Variants of a minibinder against an Algoriphagus nucleotidyltransferase domain-containing protein

The target is a nucleotidyltransferase domain-containing protein from Algoriphagus.

Target sequence: MSDKEEIVKGIVDMASRKYPKSELYLFGSQANGNSKALSDYDILVLLDLDKVPLAKEIAIMDDFYELELRTGAVISPIVYSKSYWNKTRKSTQLFEKISNDAIRIK

Starting binder sequence: MTLKEHFLHRVRRALPDLPEEEWRRMEEFADFLQRVDEENPGLSASELIAFGLWLVARRVGLRASRGPEDLDIPEGILAEIEAFFDAQ

All structures and binding effects described here are predicted by computation, and none has been measured.

Step 1. Changing Arg63 to Tyr in a binder loop leaves predicted affinity about the same. Either residue hydrogen-bonds to target Lys36 and Leu38 backbone to backbone, which probably explains why the side chain can be swapped. The ring adds contact with target Asn34 and Ala37, while elsewhere binder Asp72 loses its salt bridge to target Arg89. The starting design remains the running best.

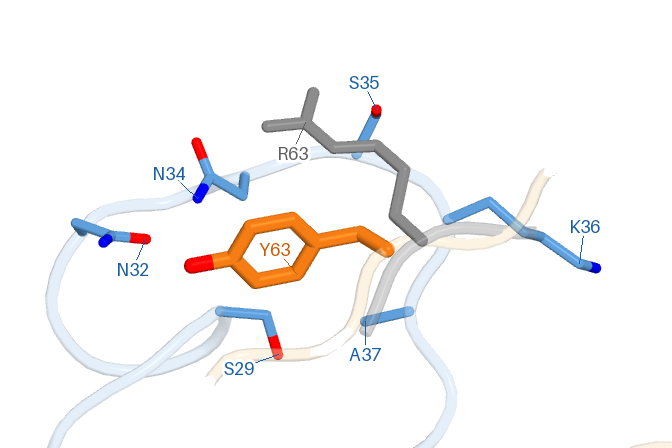
Arg63 to Tyr, with the old side chain in gray, the new one in orange, and target residues including Asn34, Lys36 and Ala37 in blue. Throughout, dashed lines are the polar contacts of just the one model drawn; the description keeps to bonds found in a majority of the models.

Step 2. Ala45 to Thr in the binder's third helix, together with Arg66 to Leu in the following loop, is superior by the score. Thr45 keeps the backbone hydrogen bond to target Glu57 and reaches target Met61. Leu66 gives up arginine's hydrogen bond to target Ser76, stays against target Phe27 and Ile78, and adds target Leu94. That greasy patch plausibly prefers leucine to a charged group, though this step alone cannot separate the edits. Both go into the running best.

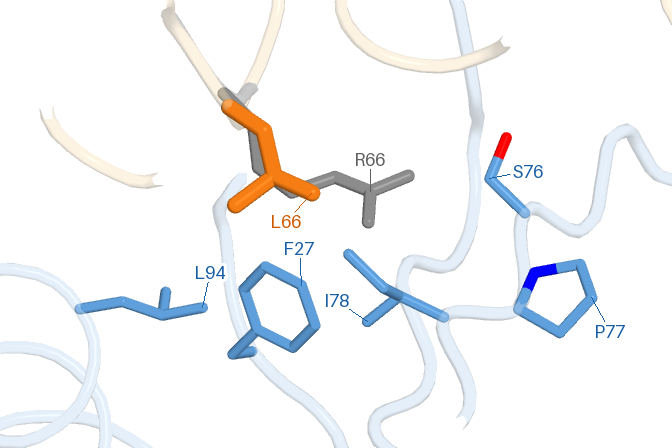
Arg66 to Leu beside target Phe27, Ser76, Ile78 and Leu94.

Step 3. With His6 to Arg in the first helix and Ser46 to Glu in the third, predicted affinity falls sharply. The variant cannot be placed reliably on the target, so we have only the old contacts to reason from. His6 lies against target Met61 and hydrogen-bonds to target Asp62, while Ser46 bonds to target Glu57 and the backbone of target Val79. A glutamate there might crowd the site and repel Glu57, but either edit could be responsible. Neither is kept.

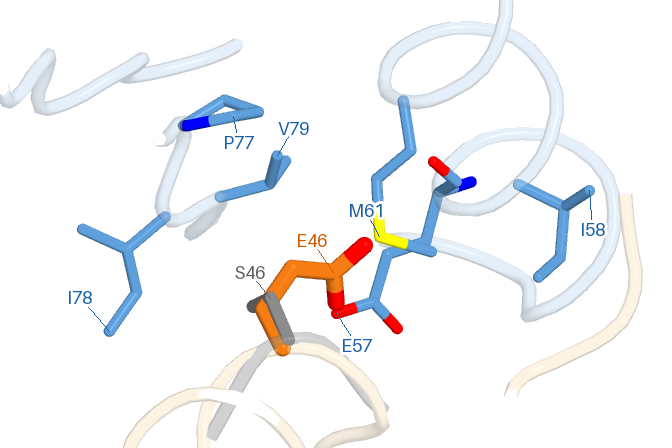
Ser46 to Glu, with the variant overlaid on the earlier design's pose, near target Glu57, Met61, Ile78 and Val79.

Step 4. Glu47 to Val, in the third helix, is expected to hurt. The glutamate rests on target Ile78 and Tyr80, hydrogen-bonds to that tyrosine and forms a salt bridge with target Arg89. Valine retains only the packing against Tyr80, which suggests that the longer reach and the carboxylate are useful here. Glu47 stays.

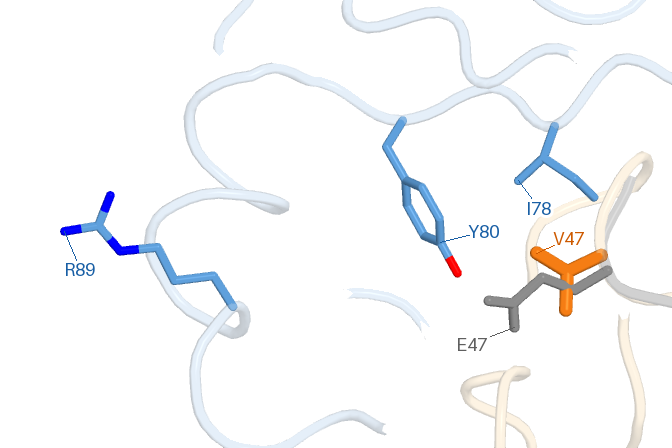
Glu47 to Val beside target Ile78, Tyr80 and Arg89.

Step 5. Taking Thr45 back to Ala makes predicted affinity rise. The backbone bond to target Glu57 survives and the contact with target Met61 goes, so the contacts do not explain the gain; alanine's greater comfort in a helix may contribute. This new running best differs from the start only by Leu66, which assigns the benefit in step 2 to the leucine.

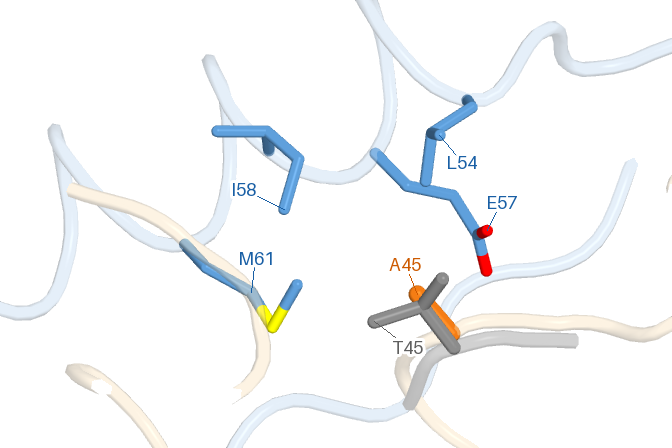
Thr45 to Ala near target Leu54, Glu57, Ile58 and Met61.

Step 6. Ala14 to Gly, in the first helix, is about level by the score. Both residues only graze target Leu38, so the methyl group probably does little at the interface. Binder Leu53 and Val56 come into contact with that leucine without evident benefit, and the running best keeps Ala14.

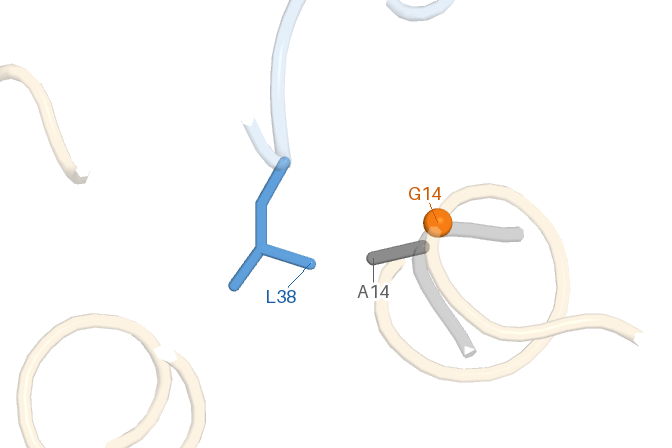
Ala14 to Gly near target Leu38.

Step 7. Three edits come together, Thr2 to Ile, His6 to Arg and Asp70 to Glu, and the result is far inferior by the score. Locally each looks reasonable. Ile2, near the binder's N terminus, meets target Ile58; Arg6 forms a salt bridge with target Asp62; and Glu70 preserves its loop's salt bridge to target Lys97. However, binder Met1 loses its hold on target Asp62 and Tyr65, a possible cost. Arg6 also features in step 3, which makes it a suspect, but it is never tested alone. All three edits are dropped.

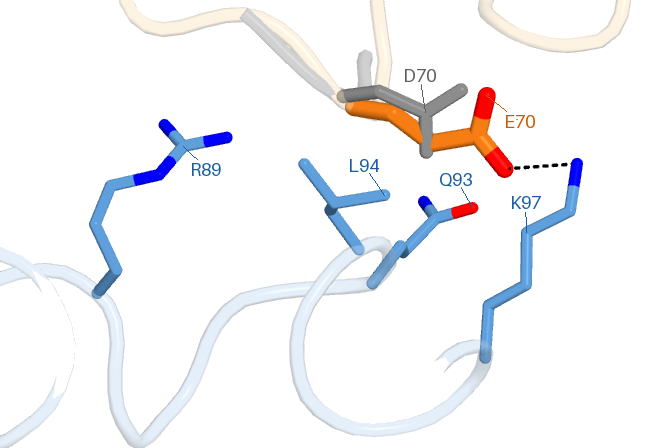
Asp70 to Glu beside target Arg89, Gln93, Leu94 and Lys97.

Step 8. Met1 to Val at the N terminus, paired with Arg13 to Tyr in the first helix, is expected to hurt a great deal. Met1 hydrogen-bonds through its backbone to target Asp62 and lies on target Tyr65, whereas valine merely contacts Asp62. Tyr13 spreads over target Gly72, Ala73 and Val74 but lacks arginine's hydrogen bond to the Gly72 backbone. The new packing seems a poor exchange, although the loss cannot be divided between the edits. The running best is unchanged.

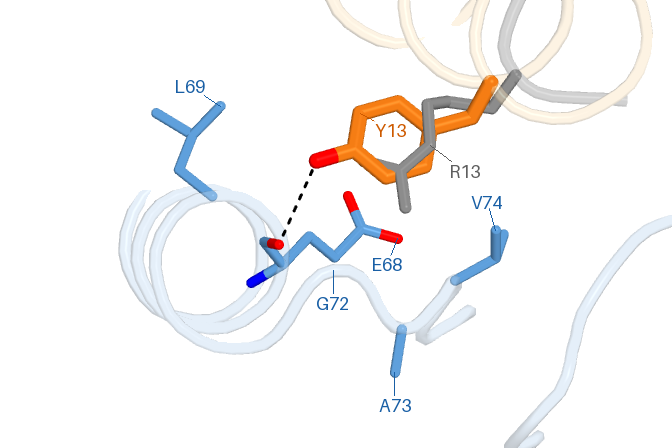
Arg13 to Tyr beside target Glu68, Gly72, Ala73 and Val74.

Step 9. With Leu66 to Met, predicted affinity holds about steady. Methionine touches the same target residues, Phe27, Ile78 and Leu94, as one would expect if this patch accepts more than one hydrophobic shape. Elsewhere binder Arg10 loses its contact with target Ser76 at no apparent net cost. Leu66 is retained.

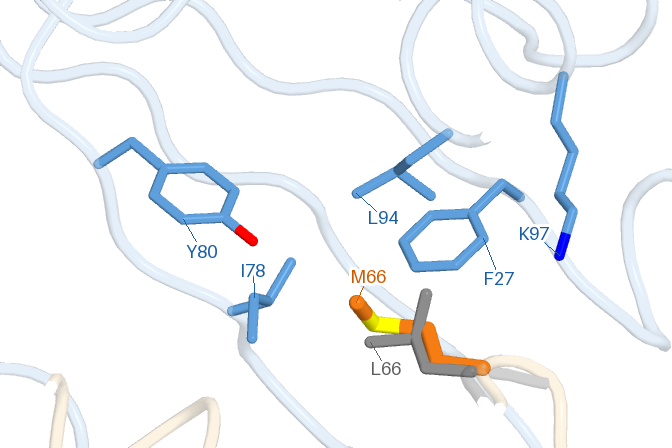
Leu66 to Met among target Phe27, Ile78, Tyr80 and Leu94.

Step 10. Leu62 to Met, in the same binder loop, is expected to make little difference. The leucine sits against target Leu38, and methionine keeps that contact while extending to target Lys36. The two nonpolar side chains appear to do much the same job, and the running best keeps its leucine.

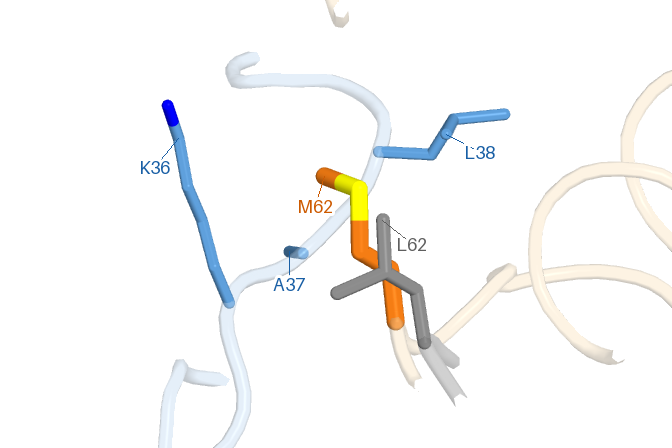
Leu62 to Met beside target Lys36, Ala37 and Leu38.

Step 11. Arg10 to Gln in the first helix, with the loop edits Asp70 to Gly and Asp72 to Ser, is inferior by the score. Gln10 still hydrogen-bonds to target Ser76 and adds a bond to the backbone of target Ile75. Gly70, however, loses the salt bridge to target Lys97, the packing on target Leu94 and the backbone bond to target Arg89, and Ser72 loses the hydrogen bond to target Tyr84. The loosened loop is the likelier cause, though no edit is isolated. None is carried forward.

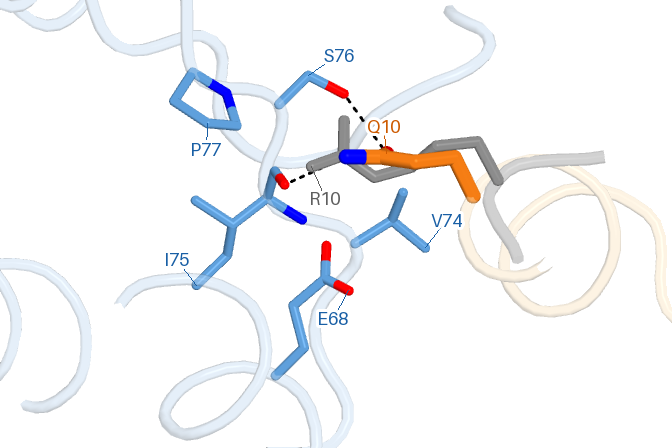
Arg10 to Gln near target Val74, Ile75 and Ser76.

Step 12. Ser46 to Thr, in the third helix, is expected to help. Threonine keeps serine's hydrogen bonds to target Glu57 and the Val79 backbone, along with its contact with target Ile78, and now also meets target Met61. The extra methyl group probably fills some nonpolar space without sacrificing the hydroxyl. This becomes the running best.

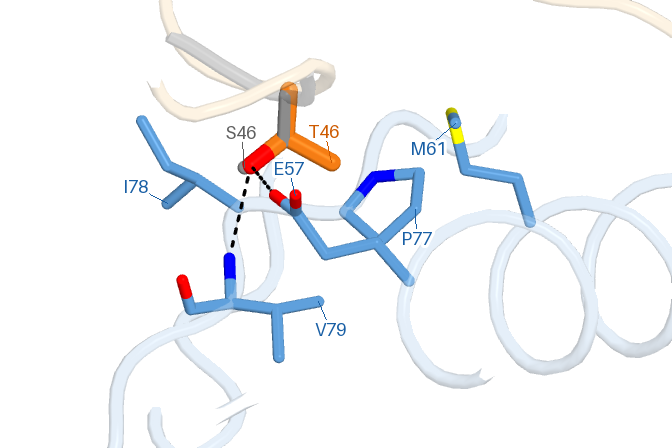
Ser46 to Thr among target Glu57, Met61, Ile78 and Val79.

Step 13. With His9 to Arg, Asp37 to Leu and Thr46 to Ile, in the first, second and third helices respectively, predicted affinity rises. Arg9 stays on target Tyr65 and turns a hydrogen bond with target Glu68 into a salt bridge. Leu37 settles against target Leu54, a hydrophobic side chain that the aspartate hardly reaches. Ile46 gives up the hydroxyl's hydrogen bonds but fits against target Glu57, Met61, Ile78 and Val79. Each change is chemically plausible, and all three enter the running best.

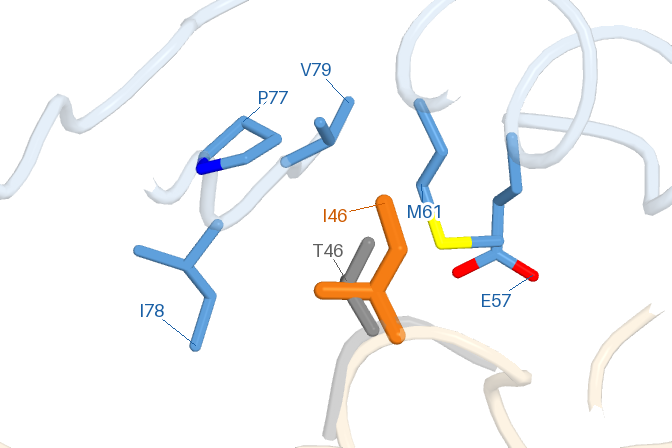
Thr46 to Ile among target Glu57, Met61, Ile78 and Val79.

Step 14. Ile46 to Ser and Leu66 to Arg restore two starting residues, and predicted affinity falls steeply. Ser46 regains a side-chain hydrogen bond to target Glu57 but loses the packing against target Met61, Ile78 and Val79. Arg66 keeps Ile78 while letting go of target Phe27 and Leu94. Both edits strip nonpolar contact from around Ile78, and the earlier comparisons at these positions suggest that both may contribute. The running best stands.

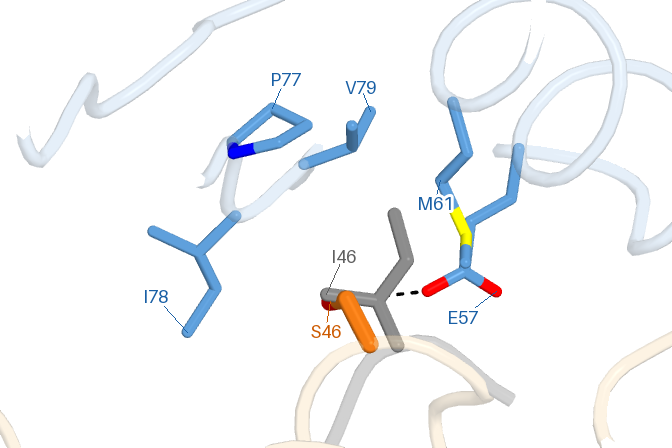
Ile46 to Ser beside target Glu57, Met61, Ile78 and Val79.

Step 15. Ile46 to Thr on its own is roughly equal by the score. Threonine recovers the hydrogen bonds to target Glu57 and the Val79 backbone while still touching target Met61 and Ile78, apparently a fair trade for isoleucine's bulk. The gain in step 13 therefore probably comes from Arg9, Leu37 or both. Ile46 stays.

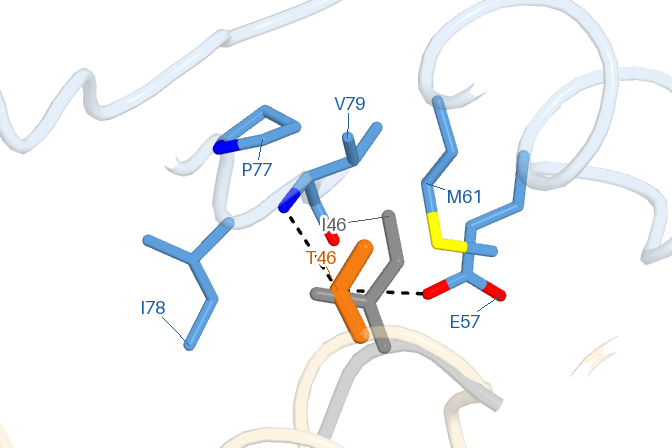
Ile46 to Thr beside target Glu57, Met61, Pro77, Ile78 and Val79.

Step 16. Ile46 to Met leaves predicted affinity essentially unchanged. Methionine keeps isoleucine's contacts and also reaches target Ile60 and Pro77. Threonine, isoleucine and methionine all touch target Met61, as serine does not, so reaching it may matter more than adding further contacts. The edit is not kept.

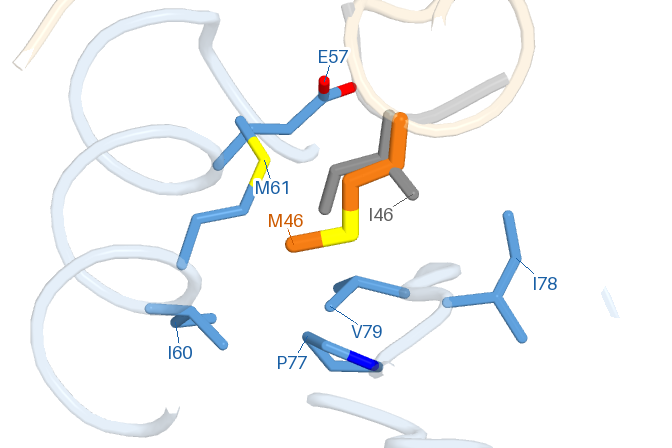
Ile46 to Met among target Glu57, Ile60, Met61, Pro77, Ile78 and Val79.

The best design overall is the one from step 13, which is far superior to the start by the score and has a confidently predicted interface. Its net edits are His9 to Arg, Asp37 to Leu, Ser46 to Ile and Arg66 to Leu.

Final binder sequence: MTLKEHFLRRVRRALPDLPEEEWRRMEEFADFLQRVLEENPGLSAIELIAFGLWLVARRVGLRASLGPEDLDIPEGILAEIEAFFDAQ

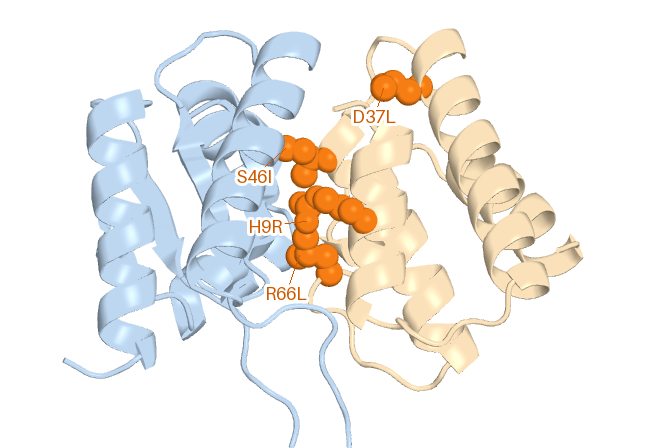
The final complex, with the target in pale blue, the binder in pale orange, and side chains that differ from the start as orange spheres.

Against this target, the predictions favor a binder that covers the nonpolar surface around target Ile78 from two positions. Binder position 66 does well with leucine or methionine against target Phe27 and Leu94, and position 46 with threonine, isoleucine or methionine reaching target Met61. On either side of 46, alanine is preferred to threonine at 45, and glutamate to valine at 47, facing target Tyr80. Arginine at 9, opposite target Glu68, and leucine at 37, on target Leu54, are favored as a pair, with their separate shares unknown.

The predictions also favor preserving the surrounding hydrogen bonds and salt bridges: binder Met1 and His6 with target Asp62, binder Arg13 with the target Gly72 backbone, and binder Asp70 and Asp72 with target Lys97 and Tyr84, respectively. That evidence comes only from combined edits. Binder positions 14, 62 and 63 each tolerate the one substitution tried. The choices to avoid are serine at 46 and arginine at 66 and, less certainly, glutamate at 46, arginine at 6, and removal of the loop's acidic side chains at 70 and 72.